# Designing a minibinder against PtsN

A histidine on a strand, with loops and helices nearby, marks the site studied here on PtsN, the PTS IIA-like nitrogen-regulatory protein from Sebaldella. The binder is a 90-residue miniprotein that faces it with helices 2 and 3.

Target sequence, possibly one domain of the protein: MKISDFLDENRIILDLRAKTKEELLNEMGETFKKTGVVDDSGYARFIEKLNNREETCSTGFQDGVAIPHMKARAVKKISLAFGISKEGIDFDALDKKPSKIFIMIAAPKENPNEYLNLLAKVSEIFLDENNIKKVMEVKTKEELYEILDKYEA

Starting binder: SESEEKVRRLKEKVEAAKKMAEDLEENGASPEELKKAAKLFKELRELIREVYYELASSDDPRDKKLAREVARYFREISILIDFVASLAEN

A model of the two together, with the target as the first chain:
Amino acid sequence: MKISDFLDENRIILDLRAKTKEELLNEMGETFKKTGVVDDSGYARFIEKLNNREETCSTGFQDGVAIPHMKARAVKKISLAFGISKEGIDFDALDKKPSKIFIMIAAPKENPNEYLNLLAKVSEIFLDENNIKKVMEVKTKEELYEILDKYEA
Amino acid sequence: SESEEKVRRLKEKVEAAKKMAEDLEENGASPEELKKAAKLFKELRELIREVYYELASSDDPRDKKLAREVARYFREISILIDFVASLAEN
């Protein structure tokens, strides 16, 4: 199963407007509601779970990569969202540098192994500095898919 | 070297944490056992973070290469913490 199979094009934002961590989580989180992965009735709980997970330990890693993730009953199927911030956002990252590439993972409470396997694979892909550089240079969603289509979960 | 030995010990601790998490899932664990494991893993995560900053601040290219390996362990332990938390939520 390709990583891109989890990423609806309408959950890709190549120029994030968010300036803060809170704004980032809201802007990317909303894409799951917009694409029907989270219904209006469950959205408040979904956002609460997302913020609670981030609060326990920052998901900002090294080299400008952050991987916000959460599980909630409100999530209908395991799904990805993708965002790029050219200016960078203070995400309390491991290396103390601004985060610019955001891969958000939302999952239902069931099947924890599938969720954790996807999380581990996404993390592994973005340990590679060449991938980070290529992703920062994409100008279209198609270019992003071309990079991600090389990887399977 | 002293840096290499320190990183090797971190790797061993992360592998032990992974084994512990697998055992907790396989054998069934009480909420209290899961909470204790999460606390232990969070302590290990802070140790990994400290070693990362020590190595990343070095001018030695070998230490910088080791820092990248330690950053991987930081991600791995973070995933294990999420795993144990997921088991507790049932």
């Amino acid at each position: 199963m390709k990583i891109s199979d989890f990423l609806d094009e309408n959950r890709i934002i190549l120029d994030l407007r968010a300036k803060t961590k809170e704004e980032l989580l809201n802007e990317m989180g909303e894409t799951f509601k917009k694409t029907g992965v989270v219904d209006d009735s469950g959205y408040a709980r979904f956002i609460e779970k997302l913020n609670n997970r981030e609060e326990t330990c920052s998901t900002g890693f090294q080299d400008g990569v952050a991987i916000p993730h959460m599980k909630a009953r409100a999530v209908k199927k395991i799904s990805l969202a993708f965002g790029i911030s050219k200016e960078g956002i203070d995400f309390d990252a491991l290396d103390k540098k601004p985060s610019k590439i955001f891969i958000m993972i939302a999952a239902p409470k069931e099947n924890p192994n599938e969720y954790l396997n996807l999380l581990a694979k996404v993390s592994e892909i973005f340990l590679d500095e060449n991938n980070i550089k290529k992703v920062m240079e994409v100008k279209t969603k198609e270019e992003l898919y071309e990079i991600l289509d090389k990887y399977e979960a | 070297s002293e840096s290499e030995e320190k990183v090797r010990r971190l790797k061993e601790k992360v592998e032990a944490a992974k084994k512990m998490a697998e055992d907790l899932e396989e054998n069934g664990a009480s909420p209290e056992e899961l909470k204790k494991a999460a606390k232990l893993f969070k302590e290990l995560r802070e140790l990994i973070r400290e070693v990362y900053y020590e190595l990343a601040s070095s001018d030695d290219p070998r230490d910088k290469k080791l820092a990248r390996e330690v950053a991987r362990y930081f991600r791995e332990i973070s995933i294990l913490i999420d795993f144990v938390a997921s088991l507790a939520e049932n």

All structures and binding effects described here come from computation rather than measurement. Each variant is compared with its parent, the best design so far, and every substitution is in the binder.

## Variant 1

Problem: What happens with Y52A in helix 2 and R68Q in helix 3?

Solution: The variant scores far below the parent. Tyr52 originally lies against target Leu94 and Asp95, while Arg68 forms salt bridges with target Asp63 and Glu129. With the ring and charge removed, no reliable binding arrangement emerges. Either loss could be responsible, and the parent stays.

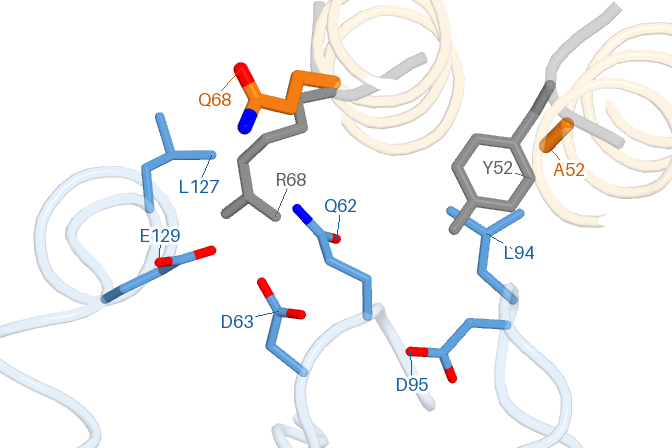
Y52A and R68Q near target Asp63, Leu94, Asp95 and Glu129, with old side chains gray, new ones orange and target residues blue. Only one of the repeated predictions is pictured each time, with dashes for its possible hydrogen bonds; the text follows the consensus of the predictions, so the two can differ.

## Variant 2

Problem: How does adding a hydroxyl through F74Y, in helix 3, affect the design?

Solution: It is predicted to boost binding greatly. Tyrosine keeps phenylalanine's contacts with target Phe61 and Leu94. The gains lie elsewhere: binder Arg45 hydrogen-bonds to the backbone of target Ser58, and binder Arg49 engages target Asp92 and the Ala93 backbone. The hydroxyl may favor a closer fit against these loops, although its own contacts do not show how. This becomes the parent.

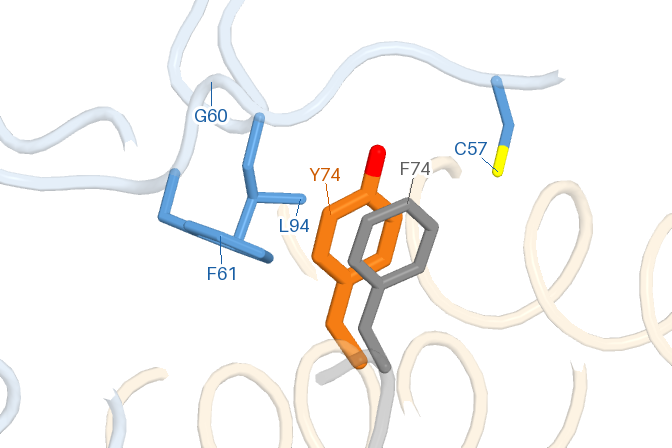
F74Y beside target Cys57, Gly60, Phe61 and Leu94.

## Variant 3

Problem: What follows from R75M and I79M, a turn apart in helix 3?

Solution: The pair is predicted to bind worse and is dropped. Arg75 in the parent hydrogen-bonds to target Gln62, Ser123 and the Phe126 backbone. Met75 offers only nonpolar contact with target Phe61 and Ile67, while Met79 retains isoleucine's partners, target Leu119 and Ala120. The binder shifts, and the bonds just gained by Arg45 and Arg49 disappear. Lost polar contacts are a plausible cause, but the substitutions are not separated.

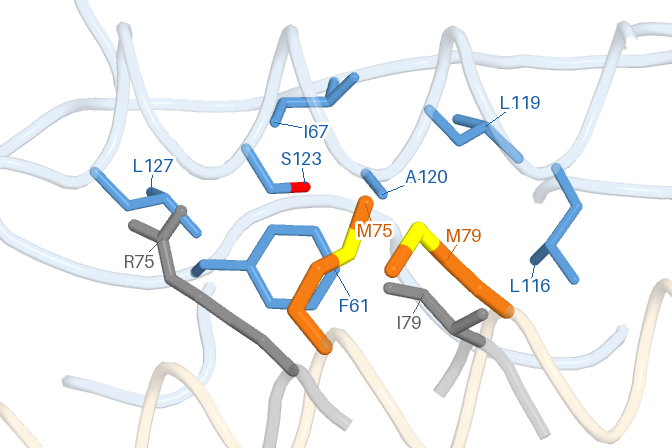
R75M and I79M near target Phe61, Ile67, Leu119, Ala120 and Ser123.

## Variant 4

Problem: What does an aromatic ring do at position 75, as R75F?

Solution: This substitution is predicted to diminish binding, so Arg75 stays. The ring touches target Phe61, Ile67, Leu119, Ser123 and Leu127, but cannot make arginine's hydrogen bonds. Binder Arg45 and Arg49 again lose their new bonds. Broader packing apparently cannot replace a polar tip here.

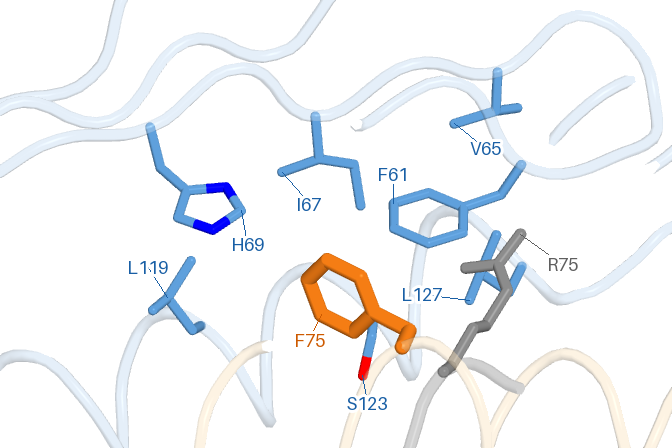
R75F among target Phe61, Ile67, Leu119, Ser123 and Leu127.

## Variant 5

Problem: How does enlarging a small helix 3 residue, through S78F, turn out?

Solution: The variant scores below the parent and is set aside. Ser78 only grazes target Phe61, whereas phenylalanine reaches target Thr59, Phe61, His69 and Leu119. These look like suitable neighbors for a ring, and the contacts do not explain the decline.

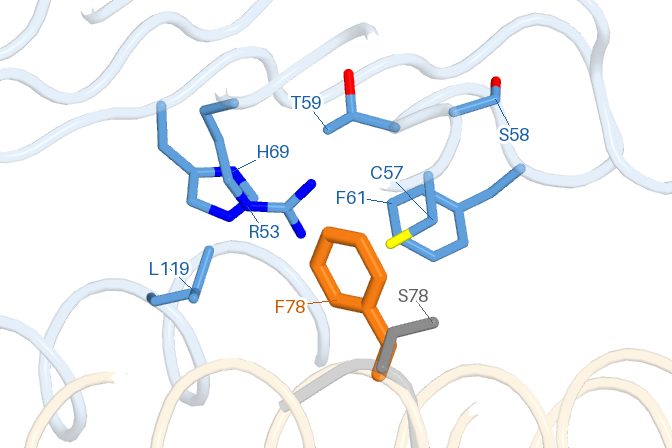
S78F beside target Thr59, Phe61, His69 and Leu119.

## Variant 6

Problem: What is the effect of E89W at the end of helix 3?

Solution: It is predicted to bind much worse, and Glu89 remains. Glutamate's salt bridge with target Lys71 gives way to tryptophan resting on target Lys109. Binder Arg49 also loses its bonds, and binder Ile81 leaves target Cys57. This end of the helix seems to need a charge that complements Lys71.

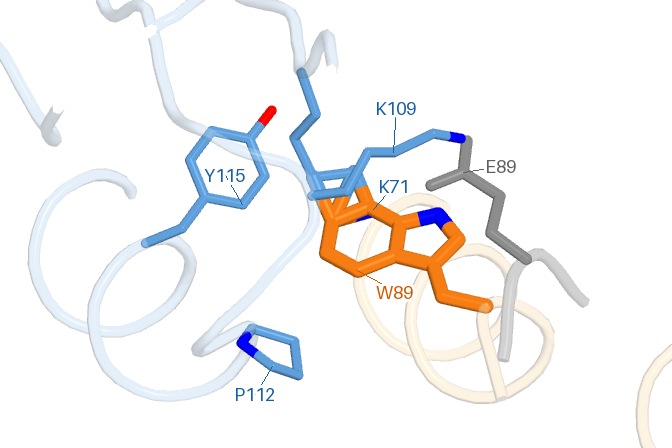
E89W near target Lys71 and Lys109.

## Variant 7

Problem: What happens when S78F is combined with S86V, two turns along helix 3?

Solution: Together they are predicted to boost binding, giving a new parent. Phe78 finds the same partners as in variant 5. Position 86 trades serine's hydrogen bond with target Lys71 for valine's packing against target Pro112, Tyr115 and Leu116, a largely hydrophobic patch. Only S86V distinguishes this design from variant 5, so valine helps when Phe78 is present. Its effect alone is untested.

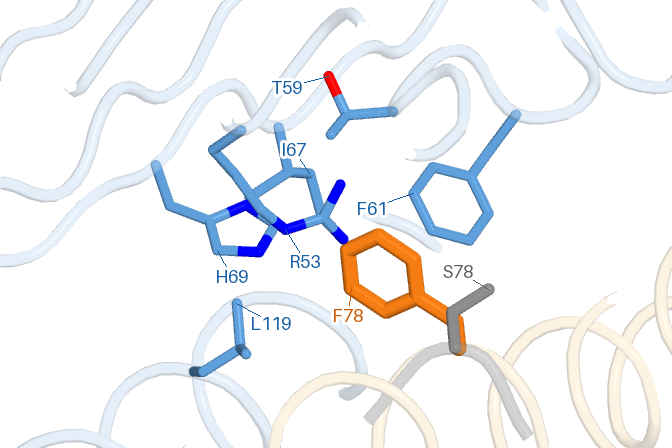
S78F with target Thr59, Phe61, His69 and Leu119.

## Variant 8

Problem: How does the design respond to E46A and Y53N in helix 2?

Solution: It scores about level with the parent, which is retained. Position 46 has no persistent target contact in either form. Tyr53 leans on target Lys96, while Asn53 instead hydrogen-bonds to the backbone of target Leu94. One modest interaction may simply replace another.

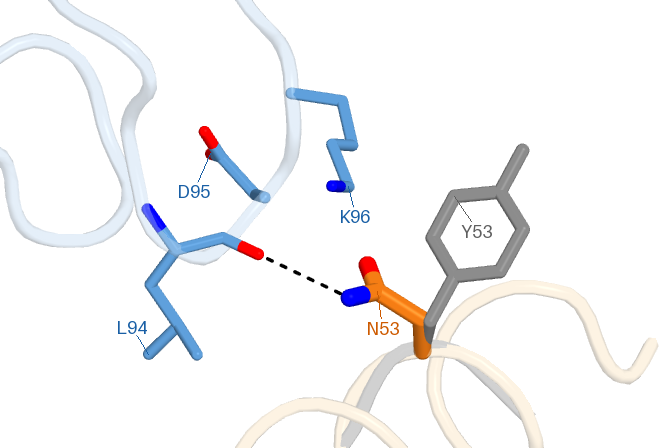
Y53N beside target Leu94, Asp95 and Lys96.

## Variant 9

Problem: What comes of replacing two rings, with Y52M in helix 2 and F83L in helix 3?

Solution: The pair is predicted to diminish binding sharply and is discarded. Met52 keeps tyrosine's contact with target Leu94 but loses Asp95. Leu83 actually meets target Leu116 more fully than Phe83 does. The missing Tyr52 ring is a suspect, as in variant 1, but Phe83 could matter in ways its slight contact does not reveal.

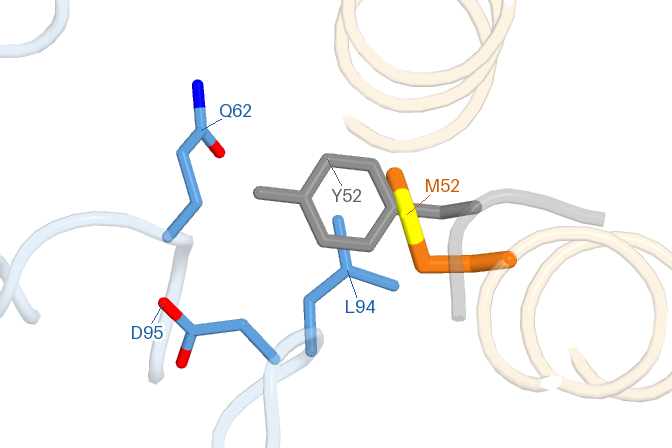
Y52M near target Gln62, Leu94 and Asp95.

## Variant 10

Problem: How do A71R and F78L, both in helix 3, fare?

Solution: The variant is predicted to bind worse, leaving the parent in place. Unlike the small alanine, Arg71 reaches target Asp63 and Glu129 to form salt bridges. Leu78, however, keeps only target Phe61, giving up Thr59, His69 and Leu119. The lost packing may outweigh the new charge pairs, though neither substitution is isolated.

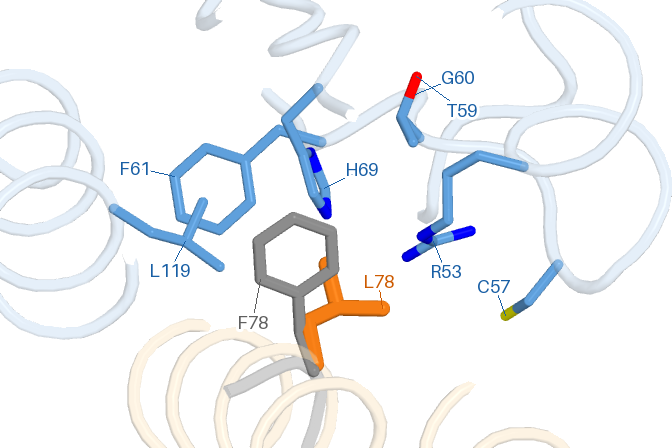
F78L near target Thr59, Phe61, His69 and Leu119.

## Variant 11

Problem: What results from F83Q with E89I, late in helix 3?

Solution: This combination scores far below the parent and is not kept. Gln83, like phenylalanine, only brushes target Leu116. Ile89 cannot form glutamate's salt bridge and hardly reaches target Lys71. That loss echoes variant 6, although removing Phe83 also features in variant 9 and may contribute.

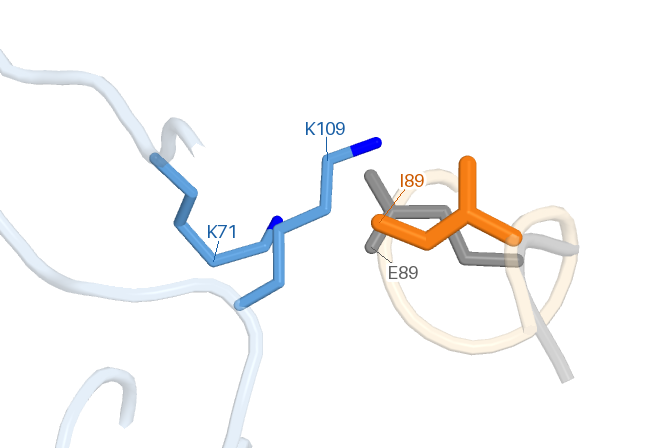
E89I near target Lys71 and Lys109.

## Variant 12

Problem: What do K42L and R49A in helix 2 do alongside I79L and E89D in helix 3?

Solution: The set is predicted to bind better and becomes the parent. Leu42 settles against target Thr56 and Cys57, where lysine only skims Thr56. Ala49 gives up arginine's bonds to target Asp92. Leu79 keeps target Leu119 and Ala120, and the shorter Asp89 preserves the salt bridge with target Lys71. Binder Arg75 also gains hydrogen bonds to target Ser123 and the Ala120 backbone. No single substitution can take the credit, but Arg49 is evidently dispensable in this combination.

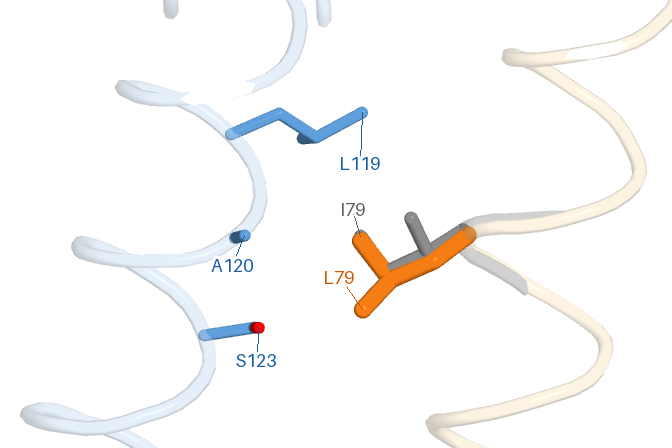
I79L beside target Leu119, Ala120 and Ser123.

## Variant 13

Problem: What does exchanging one basic residue for another, R75K, do in helix 3?

Solution: Predicted binding is essentially unchanged, and Arg75 stays. Lysine still lies along target Ser123 and Leu127 but lacks arginine's hydrogen bonds. Those particular bonds therefore seem optional in this parent. Taken with variants 3 and 4, this suggests that a long, positively charged side chain is what matters, perhaps because target Glu124 is nearby.

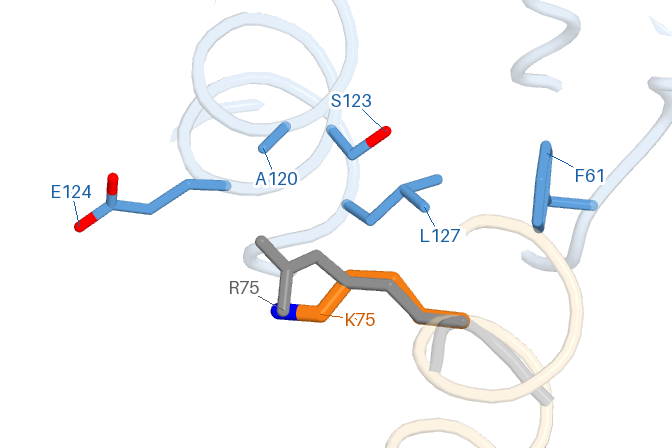
R75K near target Ala120, Ser123, Glu124 and Leu127.

## Variant 14

Problem: How does Y53N in helix 2 fare on its own?

Solution: It scores about the same as the parent, so Tyr53 remains. As in variant 8, contact with target Lys96 is exchanged for a hydrogen bond to the backbone of target Leu94. The position appears to accept either.

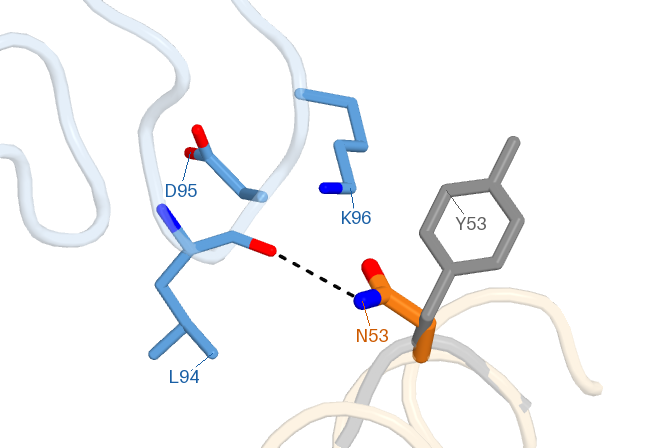
Y53N next to target Leu94, Asp95 and Lys96.

## Variant 15

Problem: What is the consequence of D82S in helix 3?

Solution: The substitution is predicted to diminish binding and is dropped. Asp82 forms a salt bridge with target Arg53 and a hydrogen bond with target His69. Short, neutral serine makes neither, and binder Ile81 also loses target Cys57. A carboxylate seems well matched to this arginine and histidine.

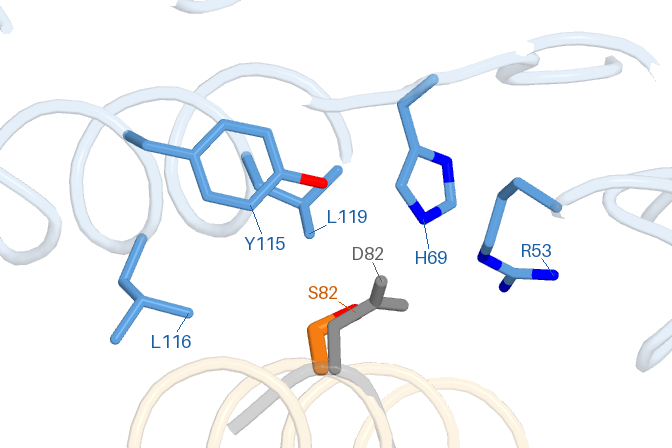
D82S near target Arg53, His69 and Leu119.

## What this target wants

The best design is variant 12, which carries K42L, R49A, F74Y, S78F, I79L, S86V and E89D. It scores far above the starting binder, with a confidently modelled interface.

Final binder: SESEEKVRRLKEKVEAAKKMAEDLEENGASPEELKKAAKLFLELRELIAEVYYELASSDDPRDKKLAREVARYYREIFLLIDFVAVLADN

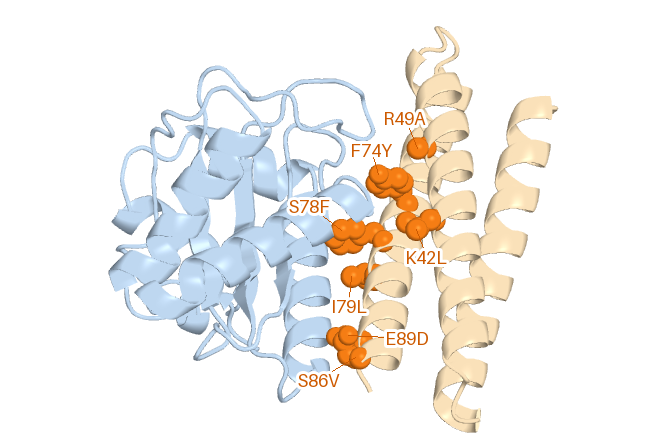
The whole final complex, with the target pale blue, the binder pale orange and side chains that differ from the start as orange spheres.

The predictions favor a packed face along binder helix 3: tyrosine at 74 against target Phe61 and Leu94, an aliphatic residue at 79 against target Leu119 and Ala120, and phenylalanine at 78 paired with valine at 86. Charges complete that face, with arginine or lysine at 75, aspartate at 82 for target Arg53 and His69, and an acid at 89 for target Lys71.

In helix 2, binder Leu42, Arg45 and Tyr52 hold the target's Thr56–Ser58 and Leu94–Asp95 stretches, while position 53 accepts tyrosine or asparagine. Keeping binder Tyr52, Arg68 and Phe83 is prudent, although each is only ever changed together with another residue.

The predictions disfavor hydrophobic replacements at 75 and 89, serine at 82, and phenylalanine at 78 while 86 is still serine. Added contacts alone are an unreliable guide, especially when they cost a well-placed charge.